The target was a bacterial winged helix DNA-binding domain-containing protein, possibly a single domain of a longer chain. Its site comprised an exposed strand edge, the loop leading into it, and parts of a neighbouring helix and strands.

Target sequence: MPDLNKIIHQPARLKIMAMLNAMPIDADVDFVYLRDELKMTDGNLGSHLTKLEDANYLKQKKTFVGKKPRTYIRLTSKGRSHFETHVTLLKEILG

Starting binder, a 94-residue minibinder: SYEKKLEALQGAAPFSFSKKKGIIRFIRESIERVKKDPNLLNFAGNLGSIYFYVEKEGDEELAMVTFMAFVDIVELGDREKVLEKLRYILRRLE

All structures and binding outcomes reported here were computed, and none was measured. At the start, binder residues Pro14 and Ser16 paired backbone to backbone with target Asp30 and Asp28, respectively. Between them, Phe15 rested on target Met23, Pro24, Ala27, Val29 and Tyr33. Each round applied substitutions to the best design so far and was compared with it.

Round 1. Bearing the Ser18Arg/Phe52Leu substitutions, the binder was predicted to bind more strongly. Ser18, in the loop after the binder's strand, had only grazed target Arg74. The longer, positive arginine formed a salt bridge with target Asp28, although it lay near the like charge of Arg74. In helix 3, Leu52 kept the phenylalanine's contact with target Val65 but not with Tyr72. The new salt bridge plausibly outweighed this and the loss of another, between binder Arg25 and target Asp26. Both substitutions were carried forward.

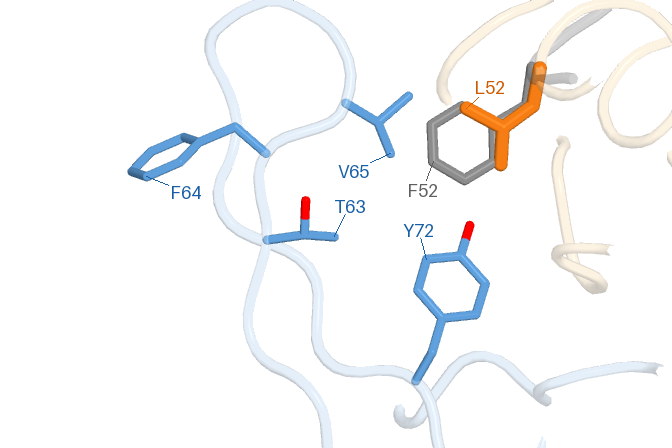
Phe52Leu near target Val65 and Tyr72, with the old side chain in gray, the new one in orange and target residues in blue. Throughout, dashed lines are the polar contacts of just the one model drawn; the discussion ignores those that don't recur across predictions.

Round 2. In this model, Gly11Asp/Lys19Ser appeared to leave the binder better at binding the target. Gly11, in helix 1, had scarcely reached target Arg70, whereas aspartate formed salt bridges with target Lys68 and Arg70. Binder Glu7 also engaged Lys68. In the loop, Ser19 packed against and hydrogen-bonded to target Asp26, which the lysine had hardly met, and the backbone of binder Arg18 now paired with Asp26. Better polar complementarity at both ends of the strand probably explained the gain, and both substitutions were kept.

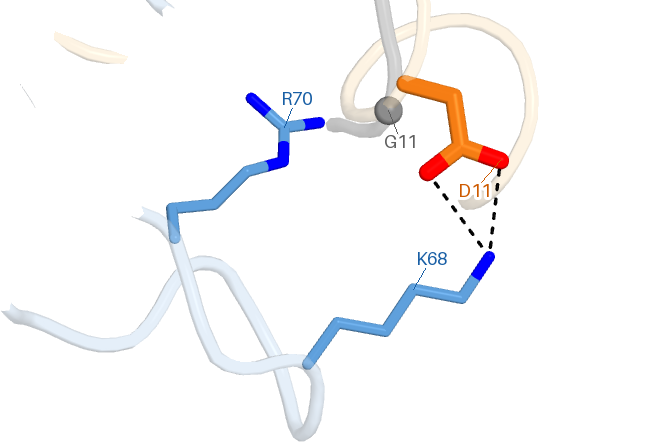
Gly11Asp beside target Lys68 and Arg70.

Round 3. The Ser16Asn/Phe26Asn variant was predicted to lose much of its affinity, and no reliable complex was obtained. Ser16 had paired with target Asp28 while lying against Tyr72, where a larger amide may not have fitted. Phe26, in helix 2, had no stable target contact at this stage, but its replacement could have disturbed the binder's own packing.

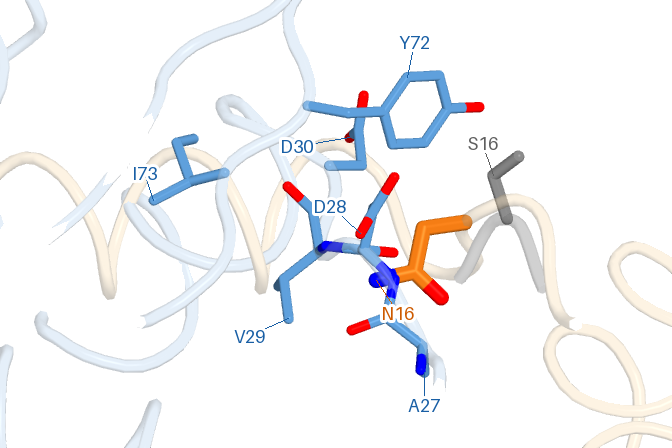
Ser16Asn, overlaid on the earlier pose, near target Asp28 and Tyr72.

Round 4. Judged against the best design so far, Asp11Glu/Pro14Glu conferred diminished predicted binding. Glu14 preserved the proline's contacts with target Asp30 and Tyr33. Glu11 still bridged to target Lys68 but no longer to Arg70, and binder Glu7 disengaged from Lys68. The shorter aspartate may have suited this basic patch better, although the new charge near Asp30 could also have contributed.

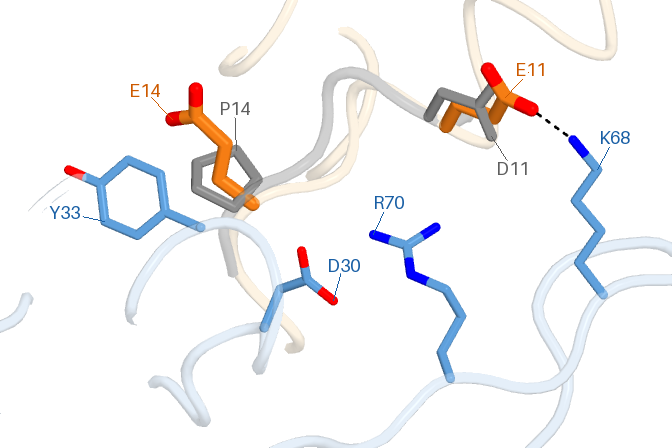
Asp11Glu/Pro14Glu with target Asp30, Tyr33, Lys68 and Arg70.

Round 5. With Arg18Lys/Arg25Gln, the binder was expected to bind far less strongly. Arg18 had packed against target Asp26, Asp28 and Arg74 and formed salt bridges with both aspartates. Lysine, lacking the broad guanidinium group, kept the backbone pairing and the Asp28 bridge but lost the rest and approached the like charge of target Lys61. In helix 2, Gln25 only brushed target Ile25, on which the arginine had rested. Either loss could have weakened the interface.

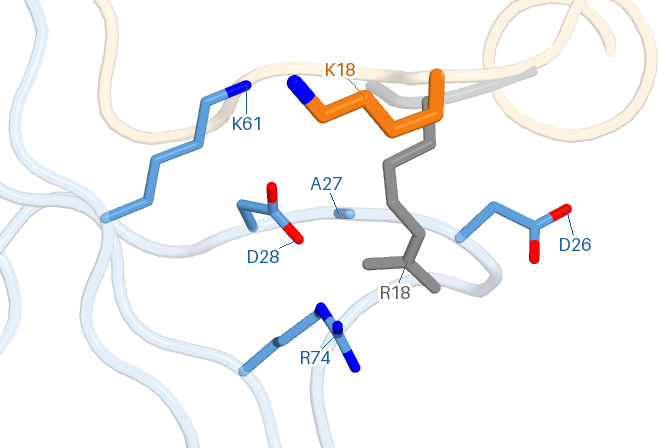
Arg18Lys among target Asp26, Asp28, Lys61 and Arg74.

Round 6. In this model, Phe15Ala/Arg18Asp appeared to leave the binder much worse at binding, with no dependable placement on the target. Alanine removed the ring that had covered target Met23, Pro24, Ala27 and Val29. Aspartate put a negative charge where Arg18 had engaged target Asp26 and Asp28. Lost hydrophobic burial and charge repulsion were both plausible causes.

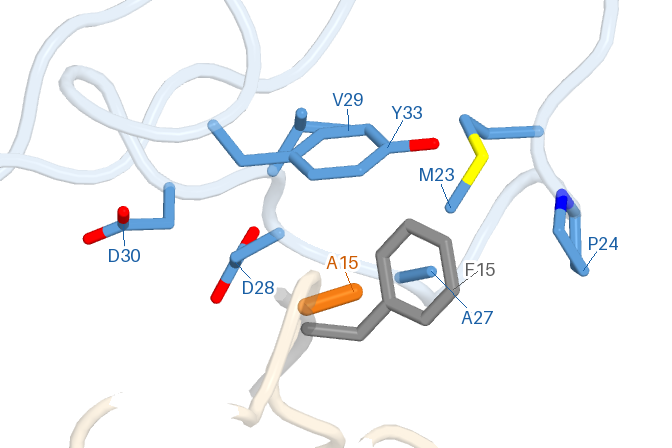
Phe15Ala facing target Met23, Pro24, Ala27 and Val29.

Round 7. A large loss of affinity was predicted for the Pro14Ile/Ser19Tyr variant, whose position on the target was uncertain. Pro14 had contacted target Asp30 and Tyr33, and its ring may have shaped the loop entering the strand. Tyrosine may also have been too bulky to reproduce the close hydrogen bond between Ser19 and target Asp26.

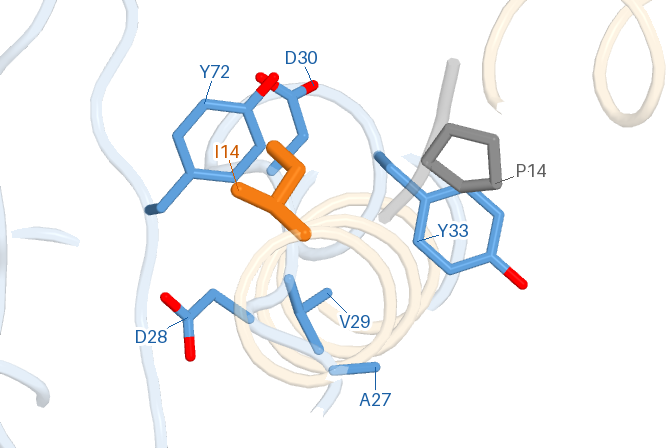
Pro14Ile, overlaid on the earlier pose, near target Asp30 and Tyr33.

Round 8. Relative to the best design so far, Gln10Trp/Phe26Trp sharply diminished predicted binding and yielded no trustworthy complex. Gln10, in helix 1, had packed against target Val65 and made a backbone hydrogen bond to Arg70, while Phe26 had no persistent target contact. A large indole at either position might have crowded the interface or the binder's fold.

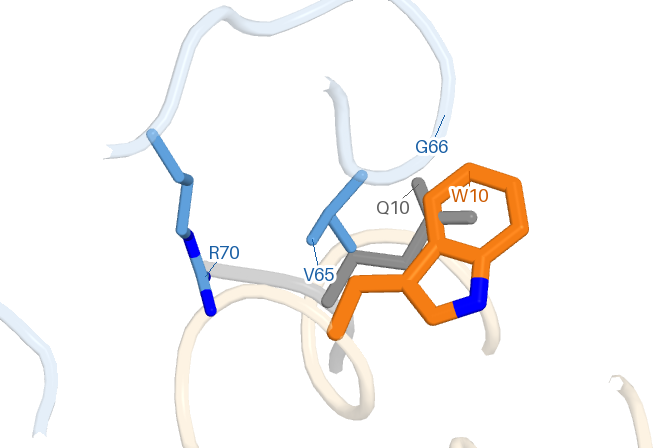
Gln10Trp near target Val65, Gly66 and Arg70.

Round 9. Bearing Glu7Pro/Phe17Trp, the binder was predicted to bind much less strongly. Proline abolished the salt bridge and packing with target Lys68 and may have distorted helix 1. In the strand, Trp17 added target Asp26 to the phenylalanine's contacts with Pro24 and Ala27. Its neighbours rearranged: binder Phe15 left Pro24, and Arg18 lost its salt bridge to Asp26. New bonds from binder Arg18 to the target Ile25 backbone and from binder Arg25 to Asp26 apparently did not compensate.

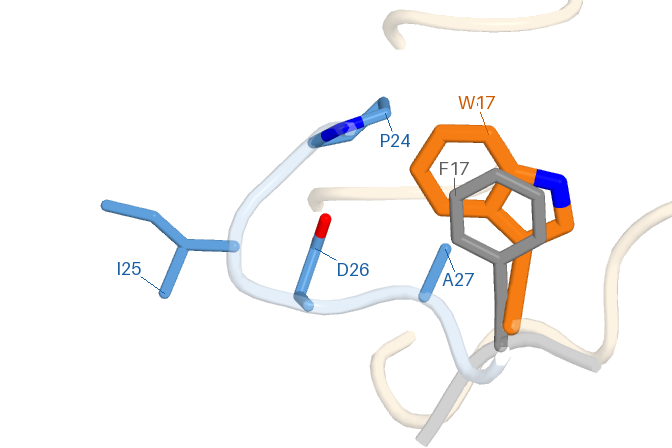
Phe17Trp against target Pro24, Asp26 and Ala27.

Round 10. In this model, Arg18Lys/Leu47Met appeared to leave the binder far worse at binding. Lys18 retained none of the arginine's bonds to target Asp26 and Asp28, yet stayed near the positive Arg74. Binder Ser19 and Arg25 also lost packing. Neither residue at position 47, in helix 3, had a stable target contact, so the lysine was the likelier cause, though an effect within the fold remained possible.

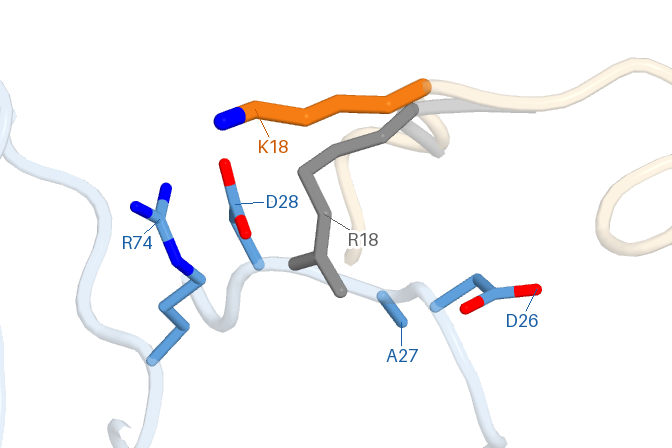
Arg18Lys near target Asp26, Asp28 and Arg74.

Round 11. The Arg25Tyr/Phe26Tyr variant was predicted to gain affinity. Tyr25 packed against target Ile25, as the arginine had, and Tyr26 settled onto target Pro24, a contact the phenylalanine had made at the start but since lost. Aromatic rings on helix 2 probably suited these nonpolar loop residues. Both substitutions were carried forward.

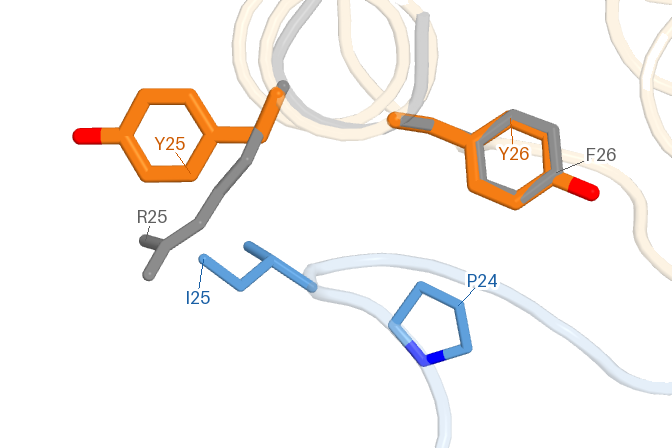
Arg25Tyr/Phe26Tyr against target Pro24 and Ile25.

Round 12. Judged against this new best design, Pro14Met/Ser19Gly conferred greatly diminished predicted binding. The binder shifted on the target. Position 14 lost target Asp30 and Tyr33, position 19 lost target Asp26, and Tyr25 and Tyr26 left the target loop. Removing both the proline ring and the serine hydroxyl may have loosened the two ends of the strand.

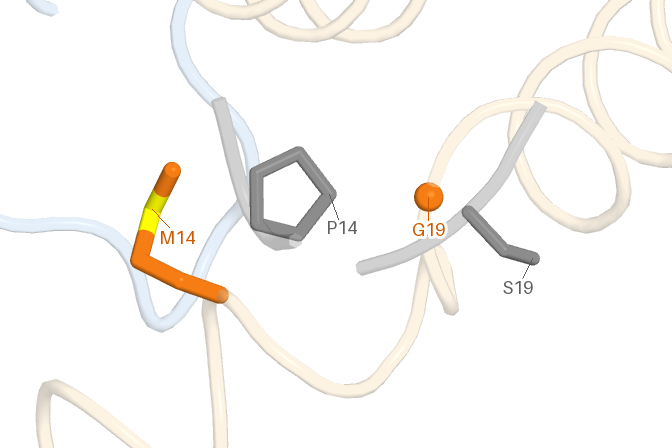
Pro14Met/Ser19Gly, with the earlier binder overlaid on the new pose and no target residue close enough to be drawn.

Round 13. With Arg18Lys/Gly22Ala, the binder was expected to bind far less strongly. Lys18 kept the backbone pairing with target Asp26 but neither salt bridge. Binder Ser19 lost Asp26, and Tyr25 lost target Ile25. Ala22, in helix 2, touched target Ile25 and Asp26 as lightly as the glycine had. The result again suggested that positive charge alone could not replace the reach and shape of arginine.

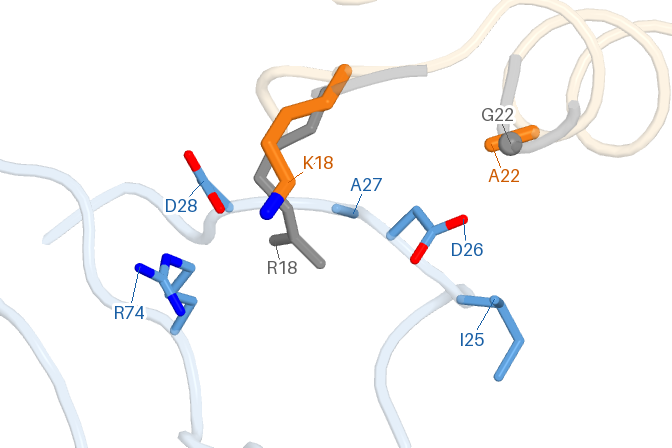
Arg18Lys/Gly22Ala near target Ile25, Asp26, Asp28 and Arg74.

Round 14. In this model, Pro14Leu/Tyr26Ile appeared to leave the binder much worse at binding, and no credible bound arrangement emerged. Leucine replaced the proline beside target Asp30 and Tyr33, while isoleucine removed the aromatic face from target Pro24. Neither aliphatic side chain may have matched the ring it replaced.

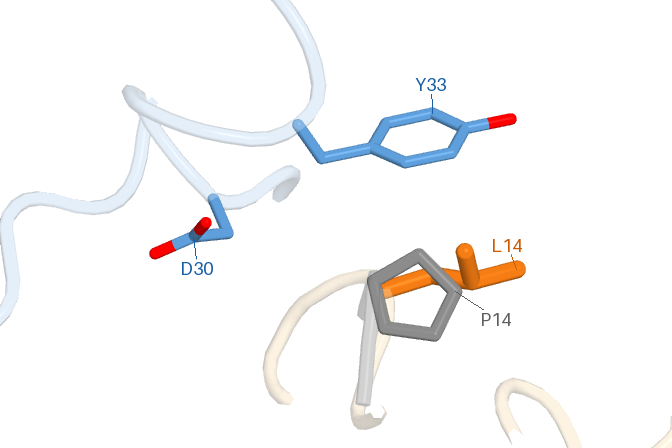
Pro14Leu, overlaid on the earlier pose, near target Asp30 and Tyr33.

Round 15. The Pro14Met/Gly22Asn variant was predicted to lose affinity substantially. Met14 retained the contacts with target Asp30 and Tyr33. Asn22 added hydrogen bonds to target Asp26 and the Ile25 backbone, which glycine had only skimmed. However, binder Arg18 stopped packing against target Asp28 and Arg74, and Ser19 against Asp26. Asparagine may have displaced this loop, but the contacts did not fully explain the size of the loss.

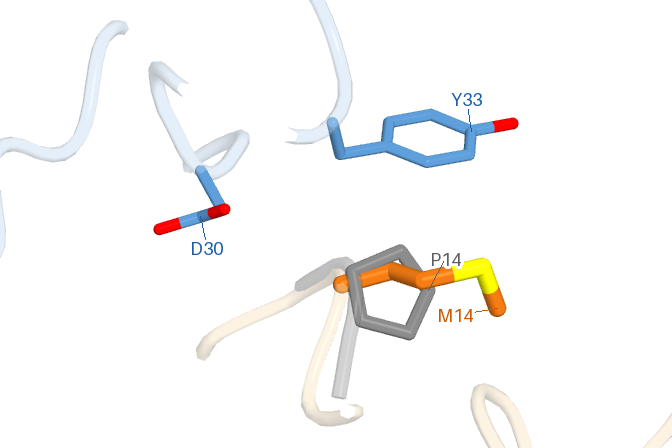
Pro14Met beside target Asp30 and Tyr33.

Round 16. Compared with the best design so far, Phe15Ser/Phe17Pro severely diminished predicted binding and left the binding mode unresolved. The pair removed both aromatic rings from the binder's strand, and with them the cover for target Met23, Pro24, Ala27 and Val29. Proline, which lacks a backbone NH, may also have disrupted the strand itself.

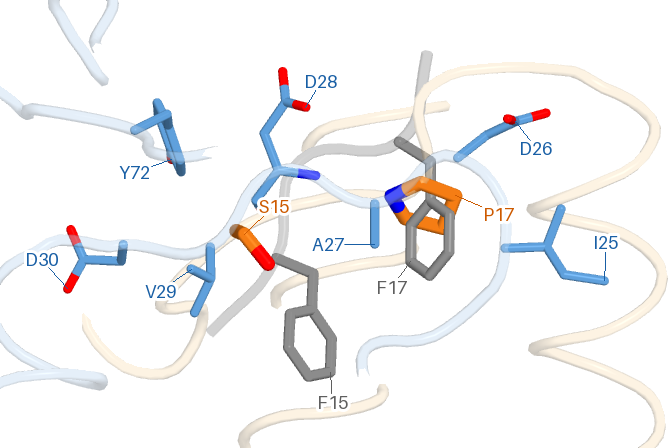
Phe15Ser/Phe17Pro, overlaid on the earlier pose, along target Ile25 to Asp30.

Round 17. Bearing Gln10Tyr/Pro14Asp, the binder was predicted to bind less strongly. Tyr10 kept the glutamine's contacts with target Val65 and Arg70 and added Gly66, while Asp14 kept those with target Asp30 and Tyr33. Binder Asp11, however, lost its salt bridge to Arg70. That loss, also seen in round 4, or the departure of proline may have accounted for the decline.

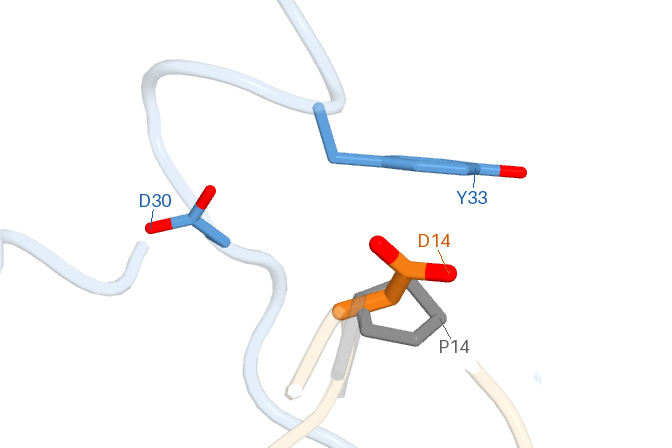
Pro14Asp beside target Asp30 and Tyr33.

The best design overall came from round 11 and carried Gly11Asp/Ser18Arg/Lys19Ser/Arg25Tyr/Phe26Tyr/Phe52Leu. It was predicted to bind far better than the starting design, through a confidently modelled interface.

Final binder sequence: SYEKKLEALQDAAPFSFRSKKGIIYYIRESIERVKKDPNLLNFAGNLGSIYLYVEKEGDEELAMVTFMAFVDIVELGDREKVLEKLRYILRRLE

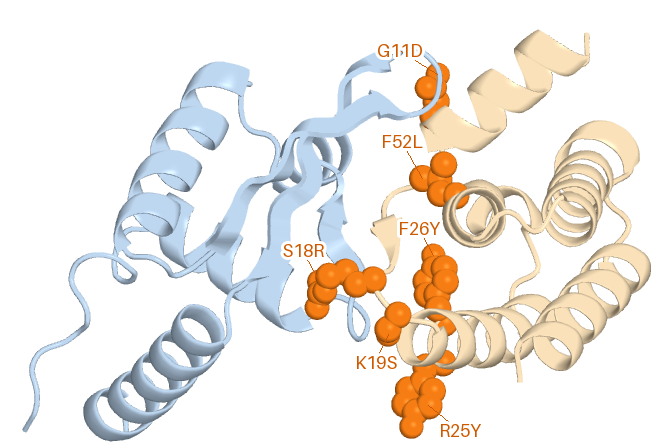
The final complex, with the target in pale blue, the binder in pale orange and side chains that differ from the start as orange spheres.

Because substitutions were always tested in pairs, preferences at single positions remained inferences. The predictions favored a binder whose backbone paired with target Asp30, Asp28 and Asp26 through positions 14, 16 and 18, with phenylalanines at 15 and 17 covering the adjacent hydrophobic patch. On one side, they favored arginine at 18 for target Asp26 and Asp28, a small hydrogen-bonding serine at 19, and tyrosines at 25 and 26 for target Ile25 and Pro24. On the other, they favored Glu7 and Asp11 facing the basic patch of target Lys68 and Arg70, with Gln10 and Leu52 against target Val65.

Every variant that replaced Pro14 or Arg18 had weaker predicted binding, even when the change was as conservative as arginine to lysine. The predictions also disfavored variants that removed the strand's aromatic rings, put proline into helix 1 or the strand, or enlarged Gln10, Asp11, Ser16, Phe17, Ser19 or Gly22. New contacts were a poor guide when they came at the expense of the network around Arg18 or the salt bridge from Asp11 to target Arg70.